Designing a minibinder against an McrC family protein

Target, an McrC family protein from Enterobacteriaceae: MEESPSPCRLKSGGKGRRKAKALGTPEGLAASHSGTRKYLATRDDESQQFQLRPDIAFIDDYGVPQMIADAKWKLLNEADRKPGISSSDMYQLYTYTGRYKVDNLQLIYPAQAGLLHQYNYTLQGSNAPKLAVKRLR

Starting binder: ERRRTRFRVVVRPRRDGRDTELELFTVPNASTDGMDVLTDALVDVLEALRDGRDPAAAIASVKRRARQ

The two are predicted to dock like this:
């Protein structure tokens, strides 16, 4: 039984022996970049609510996310579902455009028979963010 | 003059509620307006990881294309 293809699930043994010391120290590495840690809302008691956790990001030299992607392979257990793209996944990615100010988004699904490898969307909004839905092969 | 930057490709593990970011790899001297090339190459890296293959060839391809 294979686990998710998350980079952290690669047993951290394959690459980055020199970088692995930072990766092999889960606690220490978590603070190196918080550019993708944000909350969607502040409640009227001042608490921050609804943490956003993008799976993947390209971060530039200024610490600014230039692309955000989510990978949804956990949906494989629902293979008898309607084929296509989940509305809630799209809503989640749309939320990232507002909170992170990114205009390039990727939503990555597992392979599914009868569906194209890639669909491209322009999201409604003043900055017209681009979203690609891609399927692994 | 040069719309180029280094990209750090970071991932956030799906486990526990901890706010952990890990650097998967870097792409030196990448064009910010060539993002489509980089995002397509990301899929190749993810496919390698899913399959338990070493992603080094896919990562090298990302870096070569970023030099364009």
């Amino acid at each position: 039984m294979e686990e998710s293809p998350s980079p952290c699930r690669l047993k951290s043994g394959g690459k980055g022996r020199r970088k692995a010391k930072a990766l092999g120290t889960p606690e220490g590495l978590a603070a190196s970049h918080s550019g993708t840690r944000k909350y969607l809302a502040t409640r009227d008691d001042e608490s921050q609510q609804f943490q956003l956790r993008p799976d993947i990001a390209f971060i530039d030299d200024y610490g600014v996310p230039q692309m955000i992607a989510d990978a949804k392979w956990k949906l494989l257990n629902e293979a008898d579902r309607k084929p296509g793209i989940s509305s809630s996944d799209m809503y989640q990615l749309y939320t990232y455009t507002g909170r992170y100010k990114v205009d390039n988004l990727q939503l990555i699904y597992p392979a599914q028979a009868g569906l194209l490898h890639q669909y491209n969307y322009t999201l409604q909004g003043s900055n017209a963010p681009k979203l690609a839905v891609k399927r692994l092969r | 003059e040069r719309r180029r930057t280094r990209f750090r490709v970071v991932v956030r593990p799906r486990r526990d509620g901890r706010d952990t970011e890990l650097e998967l790899f870097t792409v030196p001297n990448a064009s910010t307006d060539g993002m489509d090339v980089l995002t397509d190459a990301l899929v190749d890296v993810l496919e390698a990881l899913r399959d338990g293959r070493d992603p080094a060839a896919a990562i090298a391809s990302v870096k070569r294309r970023a030099r364009q």

All structures here are computer models of the two proteins together, and all binding outcomes are predicted from them rather than measured.

1. What happens when the starting binder takes V10I in its first strand and D36A in its first helix? Prediction: binding is improved, and this becomes the best design so far. I10 keeps the backbone hydrogen bond to target A57, while A36 gains one to target K134. The binder shifts, its E21 bonding to the target backbone at S32 and S34 as its T5 loosens from target D60 and D61. Neither substitution can be credited alone.

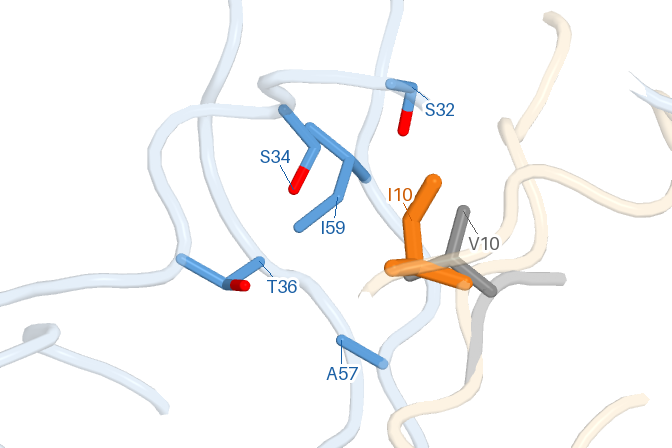
V10I near target A57 and I59, with the old side chain gray, the new one orange and target residues blue. The close-ups each come from a single predicted structure, whose polar contacts are dashed; a bond that most other predictions lack is treated as absent in the text.

2. How does design 1 respond to M35L and T39A, both in the helix? Prediction: binding is reduced. Binder M35 lies against target F58, Q66 and M67, but L35 retains only Q66, and position 39 trades target Q106 for M67. The binder moves and loses its backbone bond to target K134, so the shorter side chains may seat the helix less well.

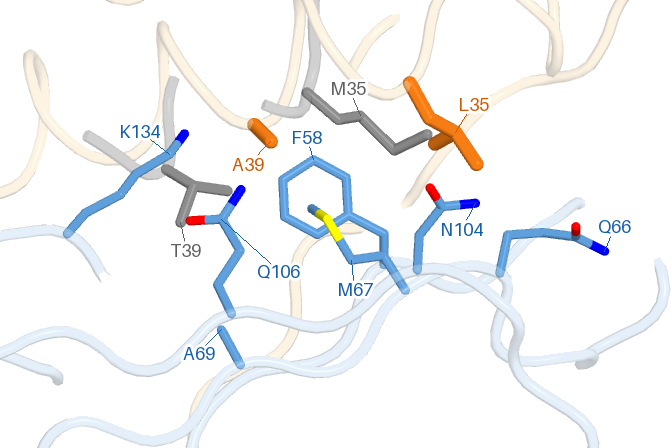
T39A and M35L near target F58, Q66, M67 and Q106.

3. What if M35L is paired with the loop substitution D16R instead? Prediction: binding is essentially unchanged, so design 1 stays. Binder position 16 makes no lasting contact as either residue. L35 now rests against target F58 and M67, suggesting that leucine can stand in for methionine on this hydrophobic patch.

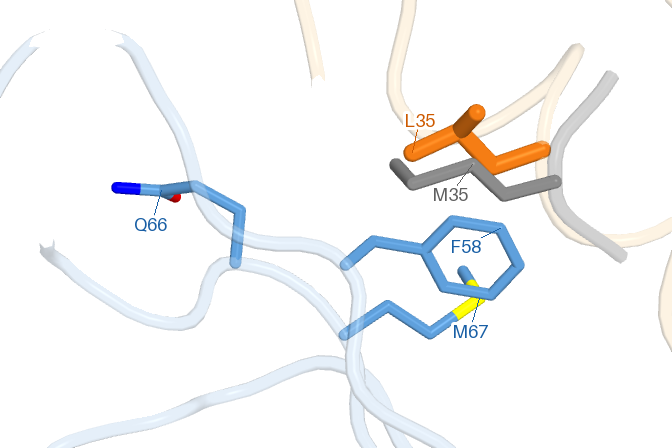
M35L beside target F58, Q66 and M67.

4. What do R4K, in the opening loop, and L46E, in the helix, do to design 1? Prediction: a large loss of binding. Binder L46 contacts hydrophobic target I56, whereas E46 brings a negative charge close to target D55. Repulsion and lost hydrophobic contact are likely causes, although K4 also gives up a faint contact with target D61, and binder R6 loses its salt bridge there.

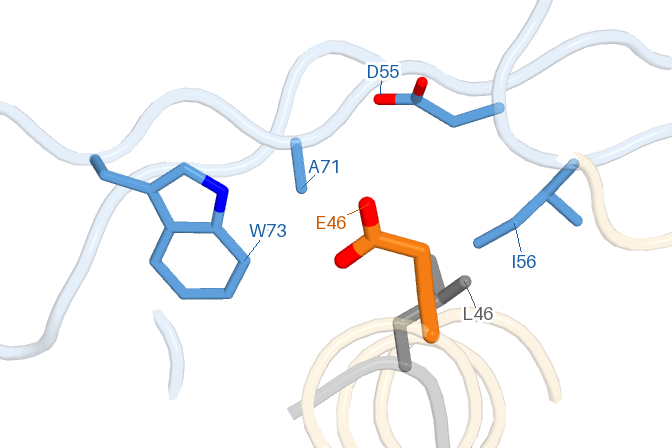
L46E beside target D55, I56 and W73.

5. How do the helix substitutions L42M, L46F and R50E fare together? Prediction: they diminish binding relative to design 1. M42 keeps contact with target I56 but loses F58, and F46 leaves target I56 for D55 and W73. E50 drops the arginine's contact with target W73. Hydrophobic character alone may be insufficient at binder positions 42 and 46, where leucine's shape seems to fit.

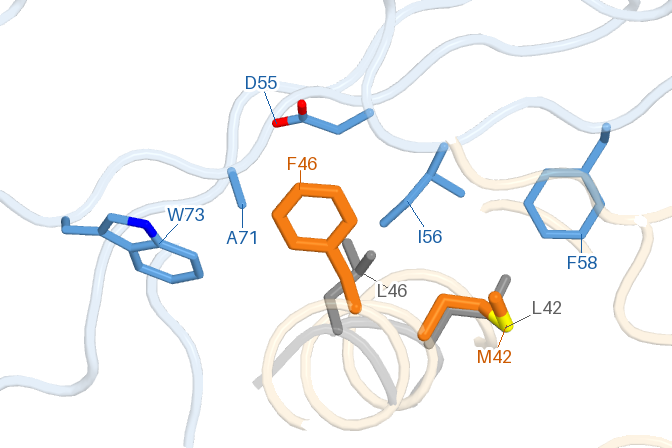
L46F and L42M among target D55, I56, F58 and W73.

6. What follows from V9L in the first strand and L46M in the helix? Prediction: binding is greatly reduced, and design 1 remains the best design so far. There, binder V9 meets target F58 and binder L46 meets target I56. The new design cannot be placed reliably on the target, so its contacts offer no explanation.

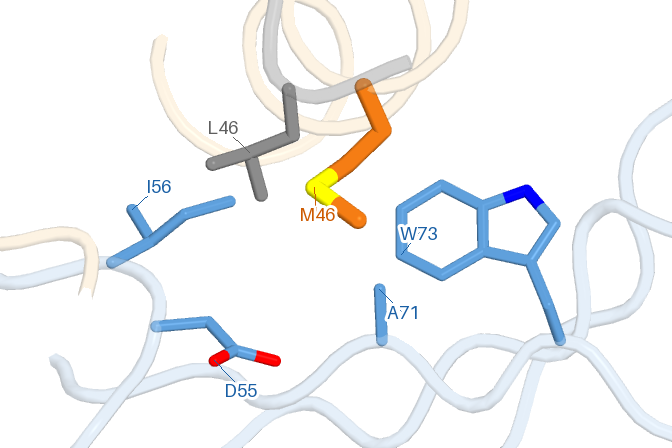
L46M, overlaid on the pose of design 1, near target D55, I56 and W73.

7. What does design 1 make of T5R, in the opening loop, together with M35L and T39A? Prediction: a gain in binding, and all three substitutions are carried forward. Where T5 only grazes target D61, R5 forms a salt bridge with target D60. L35 contacts target F58 and M67, and A39 settles against F58 too. Design 2 differs only in lacking T5R, so the arginine makes the difference in this setting, perhaps by anchoring the loop to an acidic patch.

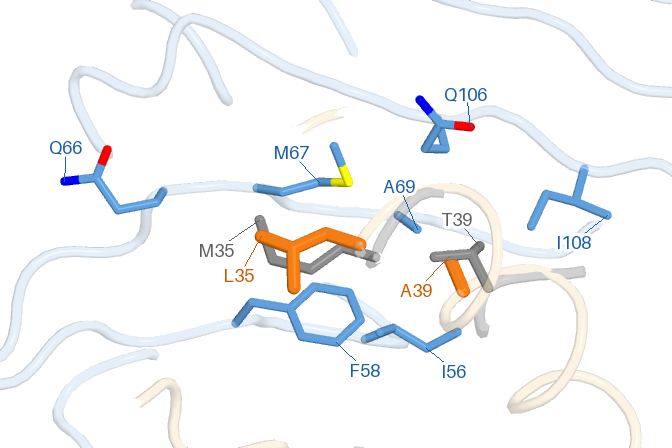
T39A and M35L among target F58, M67 and Q106.

8. Starting now from design 7, what is the effect of A36F and L42Y in the helix? Prediction: binding is sharply reduced. F36 adds contacts with target Q106, Q118, A132 and K134, but Y42 loses target I56, and binder L38 parts from target F58. The bulky rings may prop the helix away from the hydrophobic patch, outweighing the added contacts.

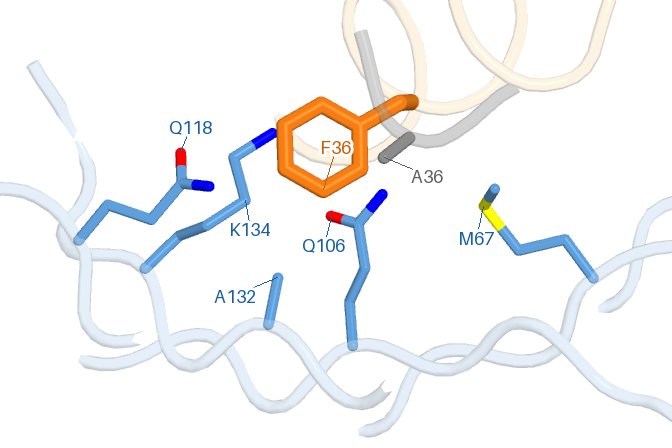
A36F near target Q106, Q118, A132 and K134.

9. How does design 7 take R18Q in a loop and L35Y in the helix? Prediction: the pair greatly diminishes binding. Q18 loses only a glancing contact with target R53. Y35 merely brushes target F58 and M67, which leucine rests against, and binder A39 also loses F58. A poor fit of the rigid tyrosine ring seems the likelier cause.

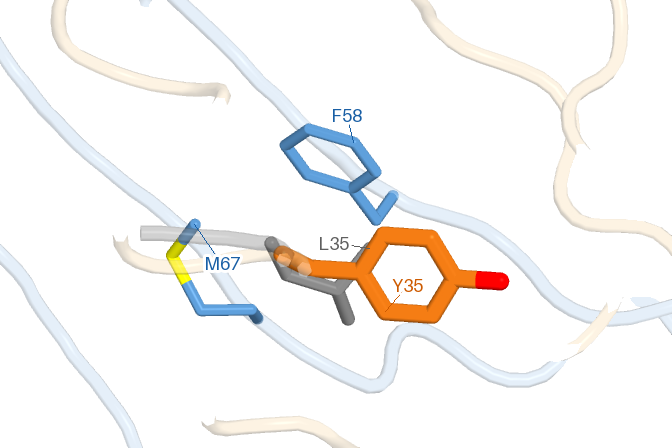
L35Y beside target F58 and M67.

10. What comes of R12M in the first strand, E21M in a loop and E47M in the helix? Prediction: binding is about the same, and design 7 is kept. M12 retains the backbone bond to target D55, losing a hydrogen bond to T36 but removing a positive charge near target R37 and R53. M21 exchanges hydrogen bonds to target S32, S34 and T36 for contact with H33. M47 still touches target W73 but has no salt bridge to R137. These polar contacts may be dispensable, or reduced repulsion may offset their loss.

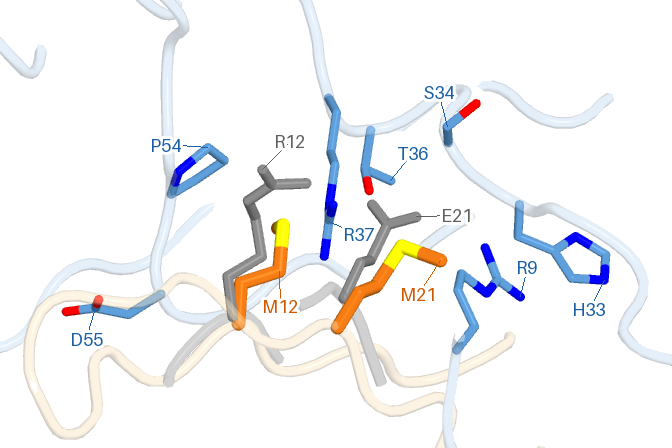
E21M and R12M near target H33, T36, P54 and D55.

11. Where do R8F and V11R in the first strand, with D40Y in the helix, take design 7? Prediction: a large loss of binding. The binder shifts, and F8 touches target I59 without the backbone bond that R8 makes. Position 11 stays marginal to the interface. Y40 gains contact with target I108 but gives up the salt bridge to K134. Disturbed pairing between binder and target strands is a plausible cause, though no substitution is isolated.

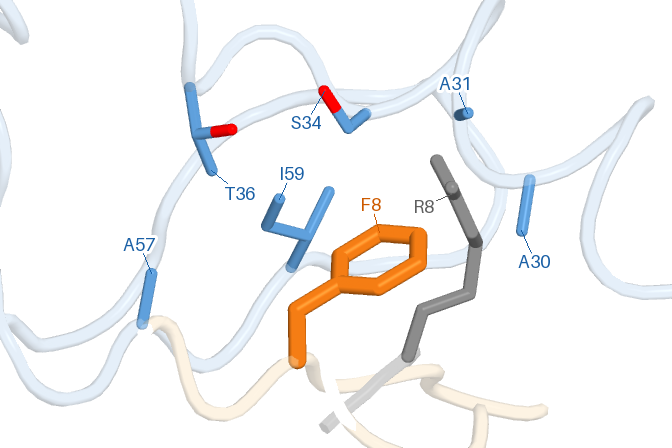
R8F near target A57 and I59, with the old binder overlaid on the new pose.

12. What about D19S in a loop and L35G in the helix? Prediction: binding is reduced far below that of design 7. The model finds no dependable placement, leaving only the old contacts as clues. Serine cannot reproduce the salt bridges from binder D19 to target R37 and R53. Glycine has no side chain to offer target F58 and M67, and it tends to destabilize helices. Either change could be responsible.

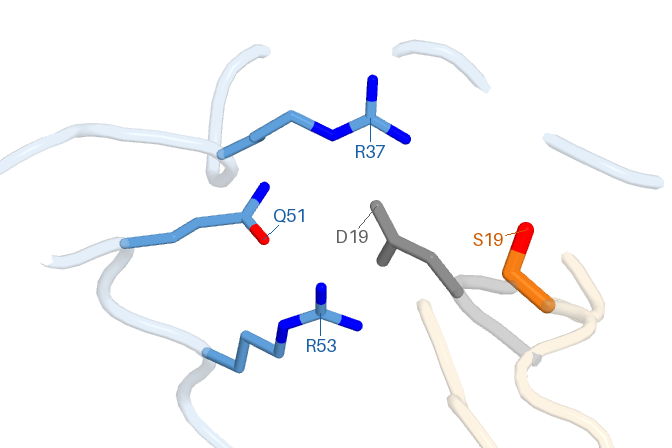
D19S, overlaid on the pose of design 7, near target R37, Q51 and R53.

13. How do R8K in the first strand and L46N in the helix affect design 7? Prediction: they diminish binding. K8 preserves the backbone bond to target I59. Polar N46, however, only skims target D55, abandoning leucine's contacts with I56 and W73. This points to position 46, where the lost hydrophobic contact probably matters even without an added charge.

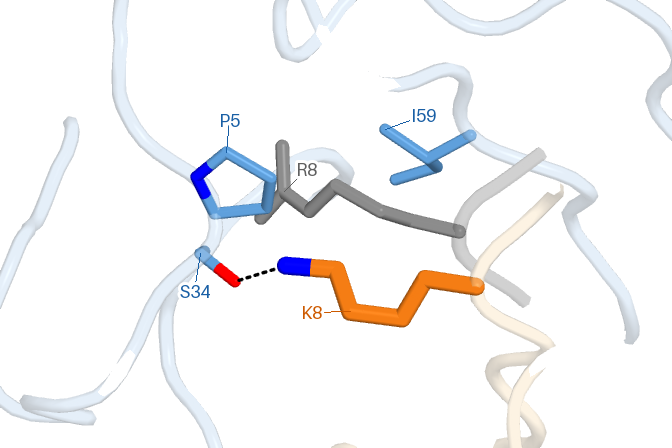
R8K near target P5, S34 and I59.

14. What results from the loop substitutions R6H and R15Q with D40L in the helix? Prediction: no appreciable change in binding, so design 7 stays. Binder positions 6 and 15 make faint contacts at most, before and after. L40 replaces the salt bridge to target K134 with hydrophobic contact across I108, L116 and L136, which may be an even trade.

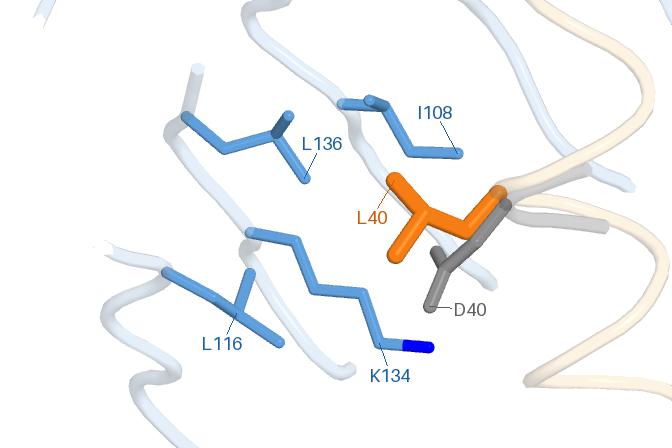
D40L among target I108, L116, K134 and L136.

15. What happens with R15M in a loop and R50K in the helix? Prediction: binding is roughly level with design 7, and neither substitution is kept. M15 picks up a contact with target G24, while K50 lies against target W73 as arginine does. Both basic side chains have long hydrocarbon stems, which may explain why either suits the ring.

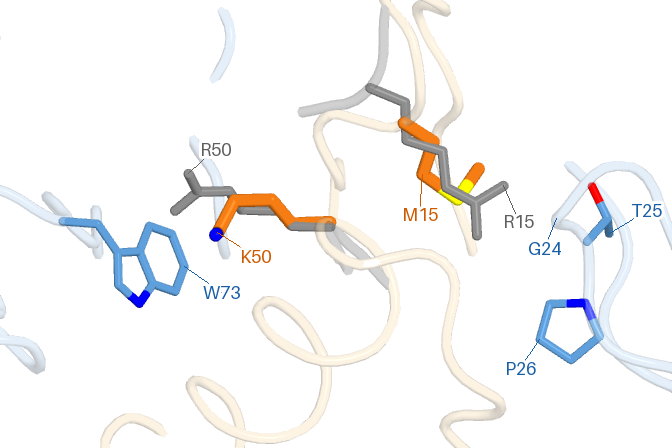
R50K and R15M near target G24 and W73.

16. How does design 7 respond to I10F in the first strand and A39E in the helix? Prediction: binding is greatly reduced. F10 keeps the backbone bond to target A57 and adds contacts with H33 and I59. E39 hydrogen-bonds to target N104 but puts a charge against hydrophobic F58 and M67. The binder shifts, and its E23 loses a backbone bond to target A30. Burying the charge, accommodating the ring or both may be costly.

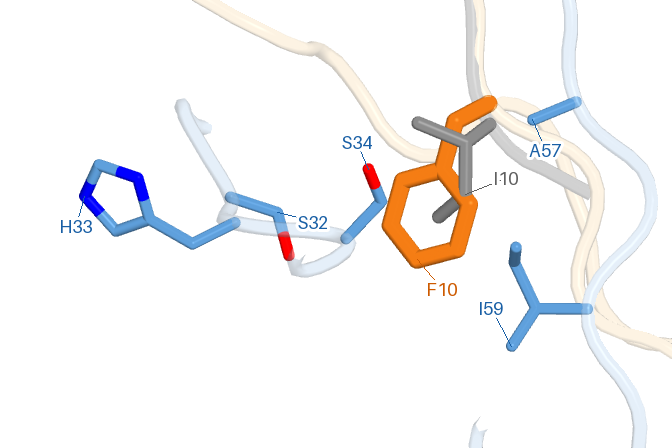
I10F near target H33, S34, A57 and I59.

The best design overall is design 7, which carries T5R, V10I, M35L, D36A and T39A and is predicted to boost binding greatly over the start.

Final binder: ERRRRRFRVIVRPRRDGRDTELELFTVPNASTDGLAVLADALVDVLEALRDGRDPAAAIASVKRRARQ

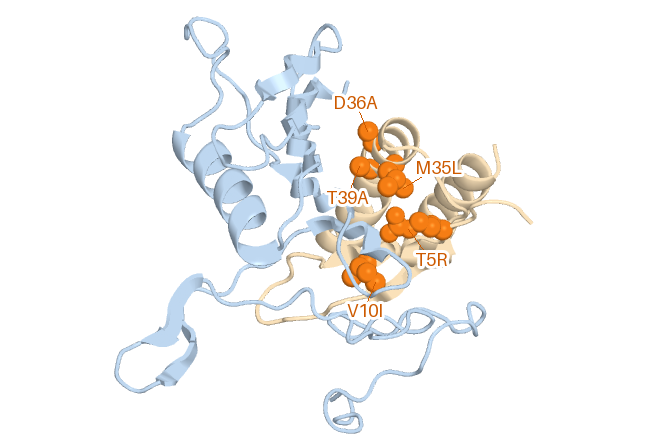
The final complex, with the target pale blue, the binder pale orange and side chains that differ from the start as orange spheres.

The predictions favor a binder whose first strand pairs with the target's, through backbone bonds from binder positions 8, 10 and 12 to target I59, A57 and D55. Beside this, binder F7, V9, L35, L38, A39 and L42 gather around target F58, while binder L42, V43 and L46 cover the surface around target I56 and W73. Leucine or methionine appears to suit position 35, a small uncharged residue 39, and leucine 42 and 46. At the edges, the favored design offers complementary charges: R5 for target D60, the best-supported single substitution, and D19 for target R37 and R53.

Binder positions 15, 16, 40 and 50 appear to accept some alternatives, as do 12, 21 and 47 when changed together. The predictions argue against aromatic rings at 8, 10, 35, 36 or 42, glycine at 35, glutamate at 39 and replacing L46, although each of these warnings comes from a design with more than one substitution.